Scientist: How does a small protein hold on to a surface that mixes charged arginines with greasy side chains and exposed backbone? Polar groups that give up water need new partners, while nonpolar ones need a close fit. That is the problem on HPA2, a histone acetyltransferase-like protein from Neisseriales.

The target sequence is: MTSCTLRPATPDDLTAIHGLIMEHGPNQWNWLPEDGVASTLDELRTGLAGAVVADNGQRLLGALVYRQEDHFPHLRPHDVAPAQCGFLVEAVVSREAAGQGLGTRLMQAACDALATRGITWITADRHEENAASAGMMRRAGLVLVSTFDDPERRPHGSRRTSVCAVRL

The starting 65-residue minibinder is: VVVRIPSRDDARASALWREYLREHPDLADDVVPTMILEGDQVTMEFVVPAGRALDFEEFARERGF

Co-folded model of the target and the binder:
């Protein structure tokens, strides 16, 4: 097992986070346009988004970006206010650390960080057929709540997006 | 086999899934949870392999479901 520490991101991490997302994020299930990634990094710089990173003492092995956001208001439980909502934006794990549960640990840490801010409803989305993301979300305690046609974001396979959520 | 958890207690049902993950990590990959949202009502559904259905149902019953 590769030893690493999960910790909040700092401004010094942003170049490494960008590199992880660009090198290890895109695949047949995730289309990551360069301007969307740039926007995410700007939000990290300003504090509008947060991140948890996995740091092995030499480099980052993974990152998860999150926001305080009511991203899917039609799925929010009636007794949850929009301000109590969080969204897991992007999770990326280096191939060398793949298959060791690091994505799940990052997701759990991000949910914990959001919980300290009073968040009680957290959503994430993935390609319906992305089994690795499905397993990671499920093991982190997120539960499937909706699947919908989304051909513009999901040009391959079923062309659908699945939304998972957890109620804290 | 589908095990359905009654609506109106979605936080308890969600906690049941997290407790199952903690207590049965070796079996959890075989159980698939879904949350059904219908207006004010929330129902958790768990798809469980037929051979594990009775054990999962007992796990839930022990916790008030």
């Amino acid at each position: 097992m590769t030893s690493c520490t999960l910790r909040p991101a700092t401004p010094d991490d942003l170049t490494a986070i960008h590199g992880l997302i660009m090198e290890h994020g895109p695949n047949q299930w995730n289309w990551l346009p360069e301007d969307g990634v740039a926007s995410t990094l700007d939000e990290l710089r300003t504090g509008l988004a947060g991140a948890v990173v996995a740091d092995n003492g030499q480099r980052l092995l993974g990152a998860l970006v999150y926001r305080q956001e009511d991203h899917f208001p039609h799925l929010r439980p009636h007794d949850v206010a929009p301000a109590q909502c969080g969204f897991l934006v992007e999770a990326v794990v280096s191939r060398e650390a793949a298959g060791q549960g690091l994505g799940t640990r990052l997701m759990q840490a991000a949910c914990d960080a959001l919980a300290t801010r009073g968040i009680t409803w957290i959503t994430a989305d993935r390609h319906e057929e992305n089994a690795a993301s499905a397993g990671m979300m499920r093991r982190a305690g997120l539960v499937l709540v909706s699947t919908f046609d989304d051909p513009e974001r999901r040009p391959h396979g079923s062309r659908r997006t699945s939304v998972c959520a957890v109620r804290l | 086999v589908v095990v359905r958890i009654p609506s109106r207690d979605d936080a308890r049902a969600s906690a049941l899934w997290r407790e199952y993950l903690r207590e049965h990590p070796d079996l959890a990959d075989d159980v698939v949870p879904t949350m059904i949202l219908e207006g004010d009502q929330v129902t958790m559904e768990f798809v469980v392999p037929a051979g594990r259905a009775l054990d999962f149902e007992e796990f839930a019953r022990e916790r008030g479901f």

Colleague: Every structure here, and every gain, loss or tie, is a computational estimate, not a measurement. The starting design is the first baseline, and it has no reliable placement on the target.

Scientist: What does R18->E do in the binder's first helix?

Colleague: The modelled interface deteriorates. The swap turns a positive side chain negative, but neither version settles on the target, so no contacts explain the loss.

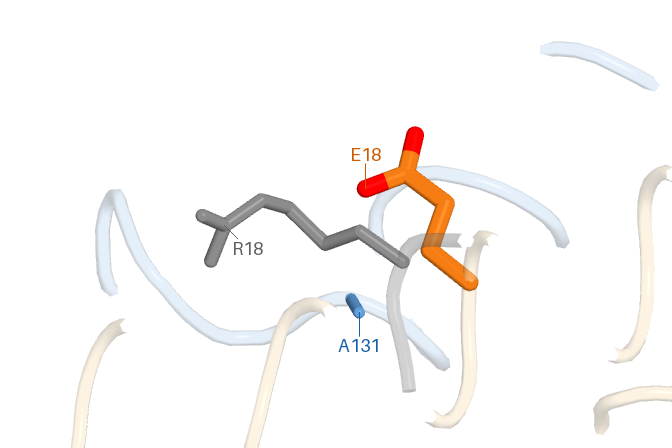
R18->E near target A131, with the old binder laid onto the new pose; the old side chain is gray, the new one orange and target residues blue. The close-ups each come from a single predicted structure, whose polar contacts are dashed; some don't hold up in repeat predictions, and the text doesn't count them.

Scientist: And T34->F, in the binder's second strand?

Colleague: It makes the modelled interface deteriorate. A large aromatic ring replaces a small polar side chain, and the placement stays too uncertain to say why that hurts.

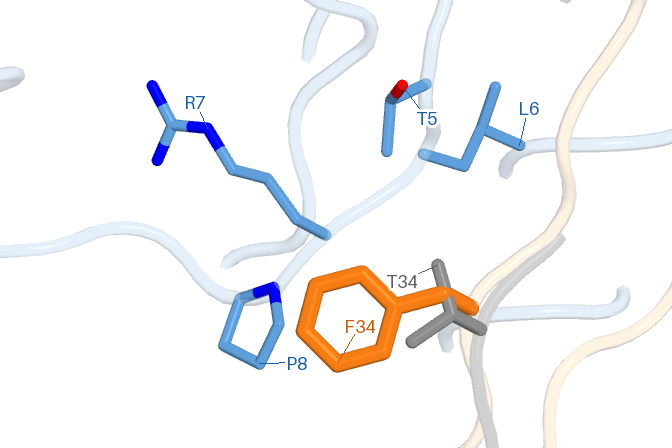
T34->F near target T5, L6, R7 and P8, with the old binder laid onto the new pose.

Scientist: What about L21->D in the first helix?

Colleague: The modelled interface deteriorates here too. Aspartate is less suited to a helix than leucine and offers less nonpolar surface. Either might matter, but there is no dependable pose to check.

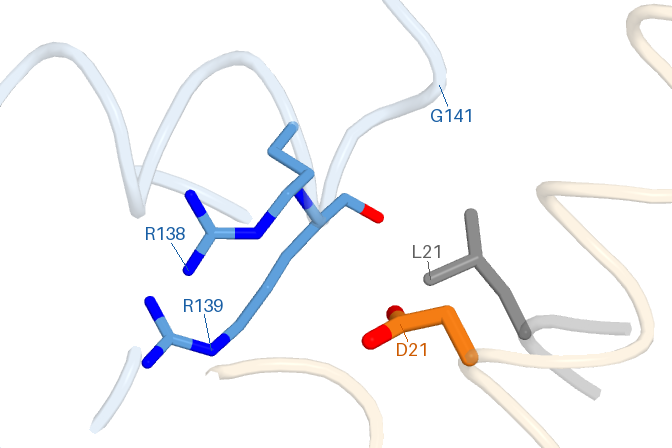
L21->D with target R138, R139 and G141.

Scientist: Suppose P33->D and M35->F go into the second strand together.

Colleague: With that pair, the modelled interface deteriorates. The strand gains a charge and an aromatic ring, the binder remains unsettled, and the two effects can't be separated.

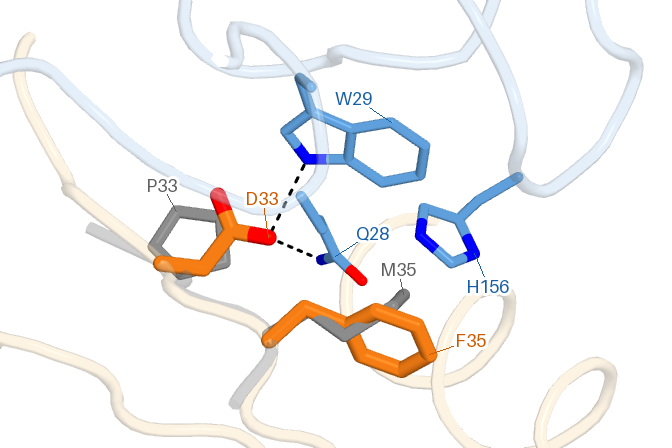
P33->D and M35->F near target Q28, W29 and H156, with the old binder laid onto the new pose.

Scientist: Further along that strand, how does L37->N fare?

Colleague: The modelled interface is about the same. The polar asparagine finds no lasting partner on the target, and the starting design remains the baseline.

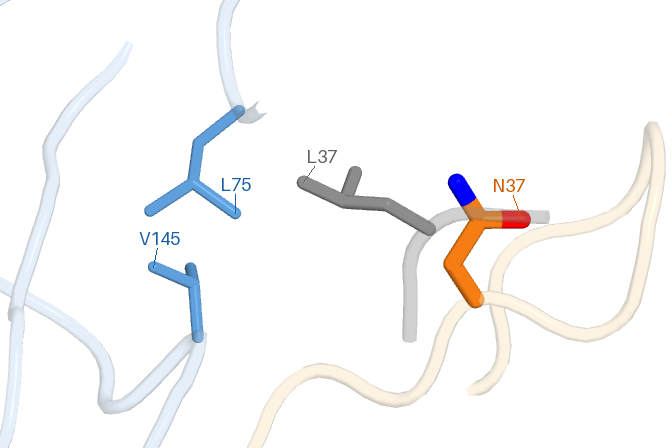
L37->N with target L75 and V145.

Scientist: What happens with S7->A, in the loop before the first helix?

Colleague: The modelled interface improves greatly, and this design becomes the baseline. Yet A7 makes no consistent contact with the target. Removing the hydroxyl may act indirectly, through the loop's shape, though the contacts don't show how. The binder now has a defined pose, with its first helix and second strand against the target.

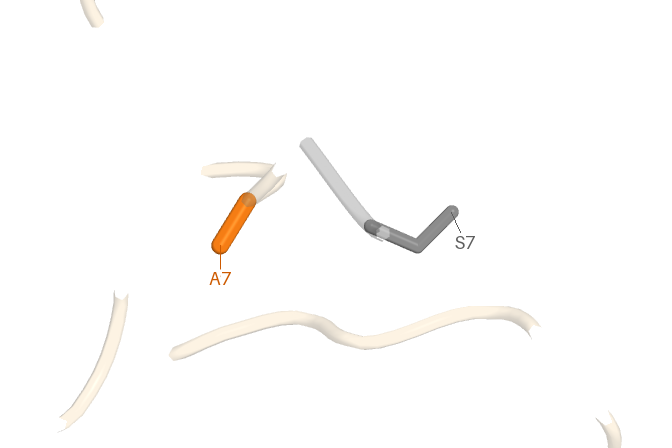
S7->A, with no target residue close enough to be drawn.

Scientist: Building on that, what about T34->I with M35->A in the second strand?

Colleague: The modelled interface deteriorates sharply. In the baseline, binder T34 rests against target L144, while binder M35 lies against target V143 and V145 and makes a backbone-to-backbone hydrogen bond with L144. After the swaps, there is no reliable pose. Alanine can't cover the valines as methionine does, and isoleucine removes a hydroxyl, so either could contribute.

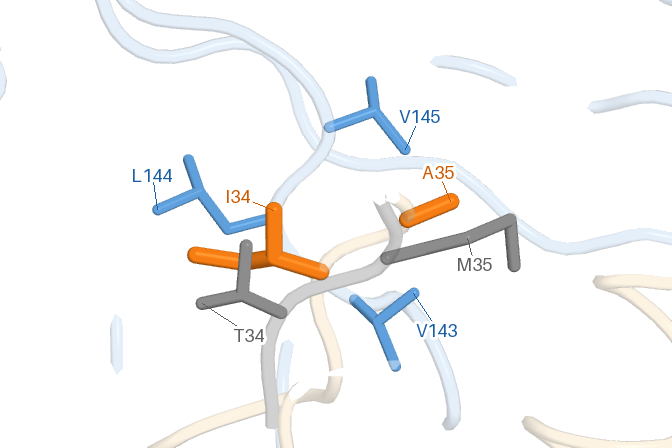
T34->I and M35->A with target V143, L144 and V145, the variant laid onto the earlier pose.

Scientist: How about W17->Y in the first helix, together with T34->A?

Colleague: For this design the modelled interface deteriorates. Binder W17 hydrogen-bonds to the backbone of target R138 and sits against R138, G141 and V143. The smaller tyrosine keeps the bond but loses the packing with R138, while A34 still touches target L144.

Elsewhere, binder A11, V32 and M44 gain contact with target R167, R138 and V143 respectively, but binder L21 loses R139 and M35 loses V143. That suggests a shifted fit, which can't be assigned to one swap.

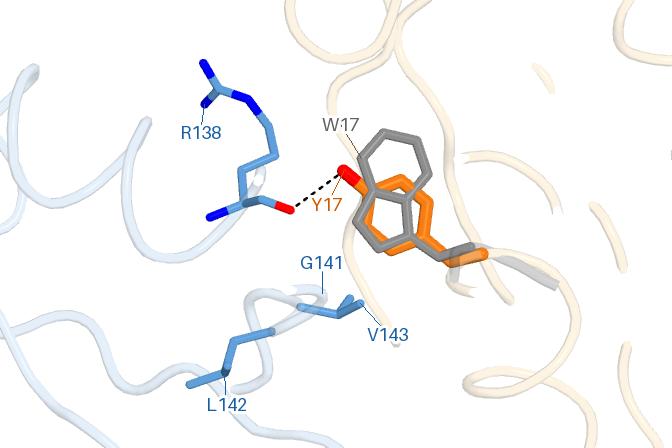
W17->Y with target R138, G141, L142 and V143.

Scientist: And P33->W alone, in the second strand?

Colleague: A large deterioration of the modelled interface follows. Binder P33 nestles against target R138 and V143, whereas the tryptophan design has no trustworthy placement. Proline is compact and restricts the backbone, and this spot plausibly needs that shape more than extra nonpolar bulk.

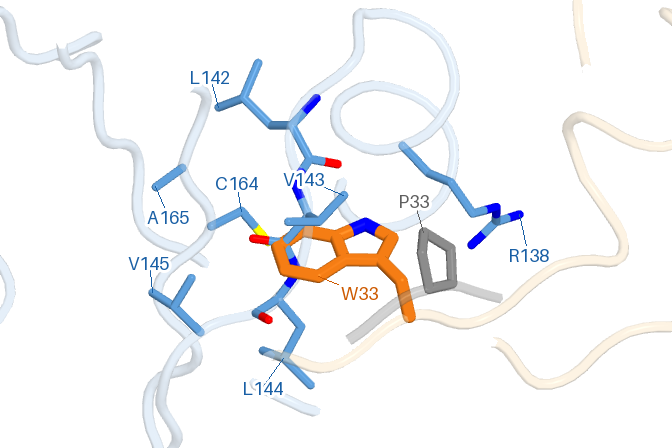
P33->W with target R138, L142 to V145, C164 and A165, the variant laid onto the earlier pose.

Scientist: What does T34->V do by itself?

Colleague: The modelled interface deteriorates severely. The binder adopts another pose, where V34 only grazes target T5, L6 and R7 instead of resting on L144. Valine has nearly threonine's shape, so the missing hydroxyl may matter. However, no hydrogen bond from it to the target appears, and the alanine design keeps the L144 contact without it, so the cause is unresolved.

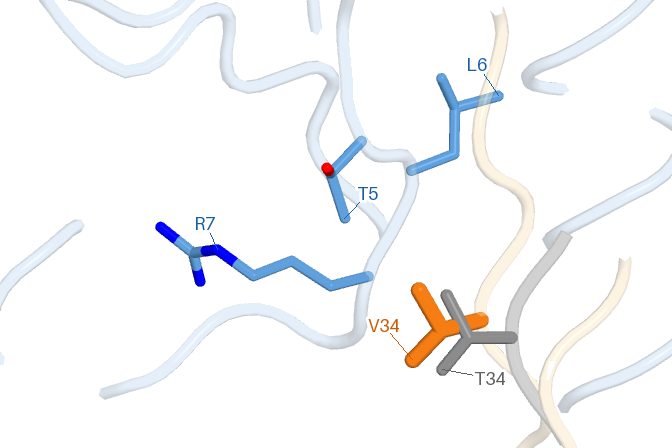
T34->V near target T5, L6 and R7, with the old binder laid onto the new pose.

Scientist: In the first helix, what comes of A11->Y?

Colleague: The modelled interface improves, and the swap is carried into the baseline. Alanine only brushes target R167, while tyrosine lies against both R167 and L168. Its ring probably supplies the reach and flat surface to cover leucine and the hydrocarbon part of arginine.

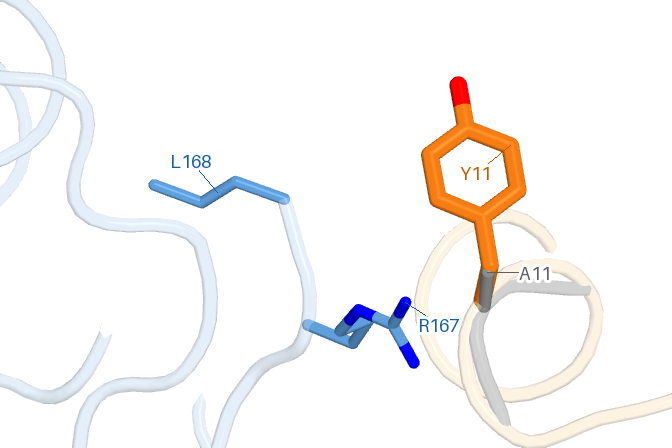
A11->Y with target R167 and L168.

Scientist: How does R18->K in that helix fare alongside P33->Y in the strand?

Colleague: Together they make the modelled interface deteriorate heavily. Binder R18 lightly touches target G141, V166, R167 and L168, but in the changed pose K18 skims A115 and G118. Y33 leaves proline's place by target R138 and V143, hydrogen-bonding to D112 and lying against D112 and T116. The result echoes tryptophan at 33, although lysine may share responsibility. A new hydrogen bond is no guarantee of a better interface.

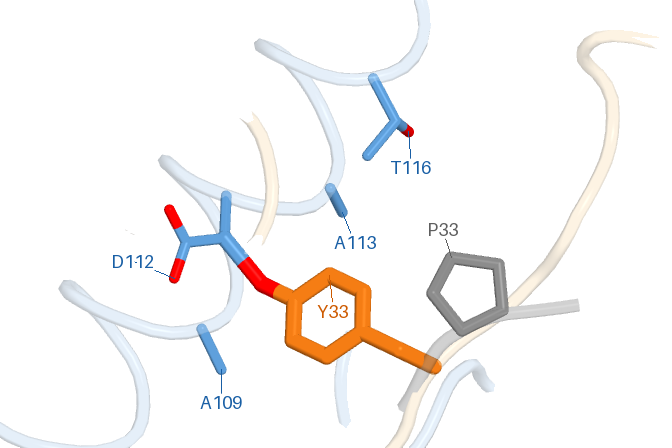
P33->Y near target A109, D112, A113 and T116, with the old binder laid onto the new pose.

Scientist: What about D10->L in the first helix with P25->D in the second?

Colleague: The modelled interface deteriorates by a wide margin. Binder D10 sits against target P77 and R167 and forms a salt bridge with R167, though it is also near the like-charged D79. Leucine keeps the packing and adds target W121, but gives up the bridge. Binder P25 just reaches target R139, while D25 has no lasting contact. Binder Y11 also loses R167, and M44 gains V143. Neither swap can be singled out.

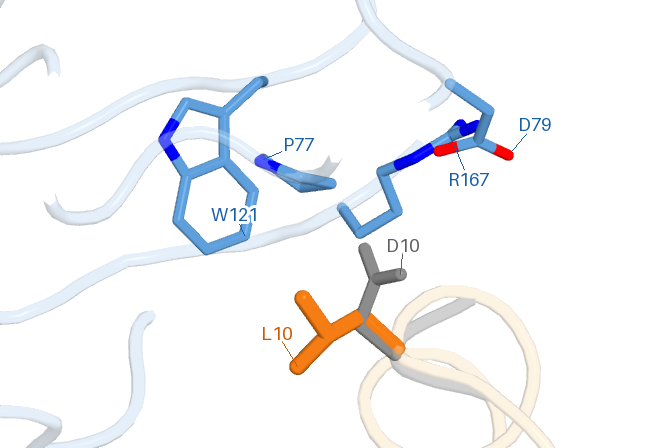
D10->L with target P77, D79, W121 and R167.

Scientist: And V32->T, in the second strand?

Colleague: It leaves the modelled interface essentially unchanged, and the baseline stands. Both side chains only brush target R138, so exchanging a methyl for a hydroxyl probably has little to disturb.

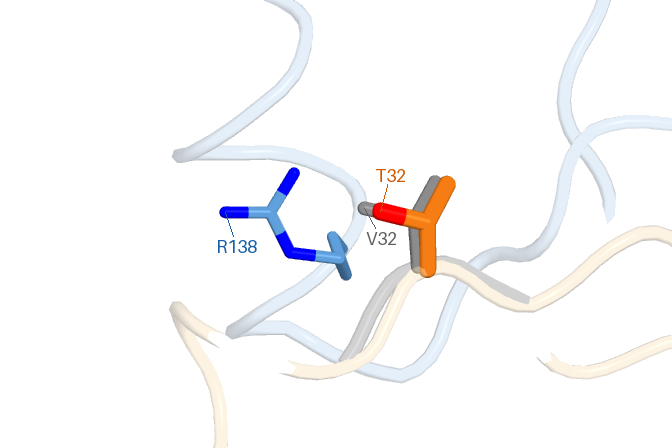
V32->T with target R138.

Scientist: What does D10->A do on its own?

Colleague: The modelled interface deteriorates drastically, and the pose becomes unreliable. Alanine removes the repulsion with target D79, but also the salt bridge to R167 and some of the bulk that meets P77 and R167. Relieving the repulsion apparently can't make up for what is lost.

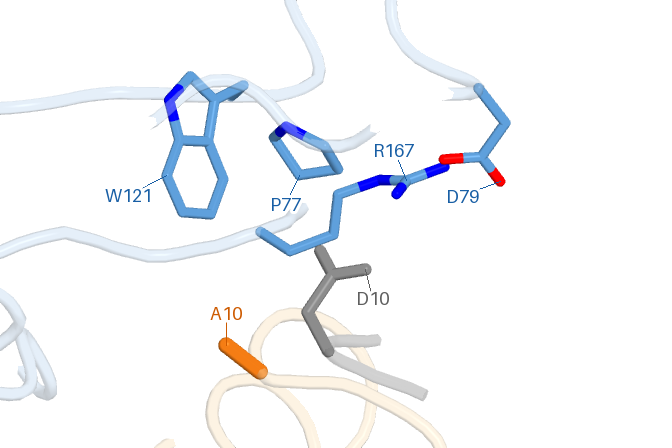
D10->A with target P77, D79, W121 and R167.

Scientist: Next door, how does Y11->D turn out?

Colleague: There is a steep deterioration in the modelled interface. The ring's contacts with target R167 and L168 vanish, and D11 meets Q108 in a different pose. An acid might seem a natural partner for arginine, but this position appears to favor broad packing.

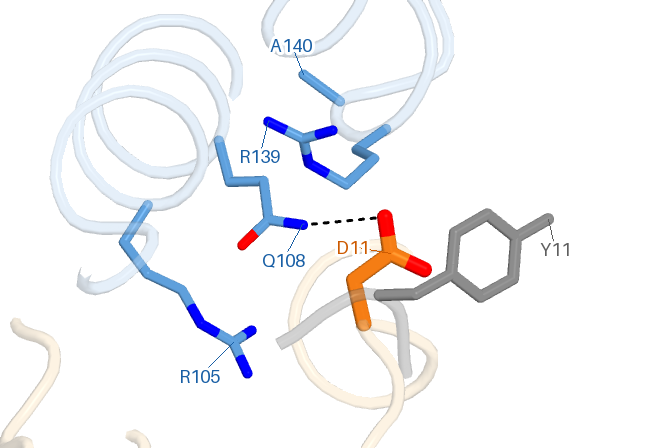
Y11->D near target R105, Q108, R139 and A140, with the old binder laid onto the new pose.

Scientist: What about D10->P in the first helix with V32->Y in the second strand?

Colleague: The modelled interface improves, and both swaps join the baseline. P10 keeps the packing with target P77 and R167, with neither the salt bridge nor the repulsion from D79. Proline can be accommodated near a helix's start, and its compact ring may fit where alanine and leucine do not. Y32 lies against target R138, which valine only brushes.

The backbones of binder A28 and D29 also gain hydrogen bonds to R138, and P33 gains one with the backbone of target L144. Neither swap alone can claim the improvement, but the salt bridge is dispensable in this combination.

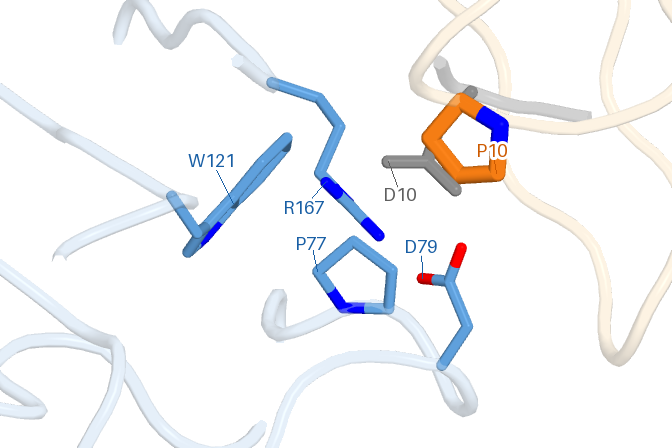
D10->P with target P77, D79, W121 and R167.

Scientist: Which design comes out best overall?

Colleague: The one carrying S7->A, A11->Y, D10->P and V32->Y. Its modelled interface is greatly improved over the start and confidently placed, though real binding is unknown.

Its sequence is: VVVRIPARDPYRASALWREYLREHPDLADDVYPTMILEGDQVTMEFVVPAGRALDFEEFARERGF

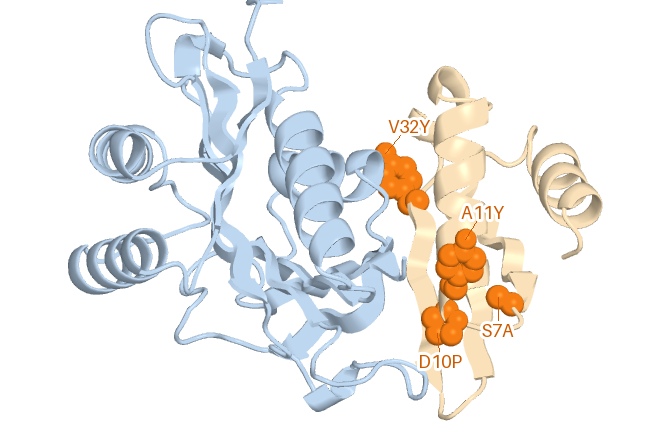
The whole final complex, with the target pale blue, the binder pale orange and side chains that differ from the start as orange spheres.

Scientist: So what does this target want from a binder?

Colleague: The predictions favor a strand that pairs with the backbone of target L144 through binder P33 and M35. Compact P33 meets target R138 and V143, T34 rests on L144, and the long, nonpolar M35 covers W121, V143 and V145, with L37 also against W121.

They also favor surrounding target R138 with the aromatic rings of binder W17 and Y32 and backbone hydrogen bonds from A28, D29 and V31. Beside it, target R139 takes packing from binder L21 and a salt bridge from D29. Toward the target's end, binder P10 meets P77 and R167, Y11 covers L168, and S14 hydrogen-bonds to the backbone of R167. Binder D40 adds a hydrogen bond to target H78. Several of these contacts are never tested separately.

Keep alanine at binder position 7, even though it makes no steady contact. The predictions argue against bulky rings at 33, valine or phenylalanine at 34, alanine at 10 and aspartate at 11. On this arginine-rich site, they favor close packing and backbone hydrogen bonds over simply adding negative charge.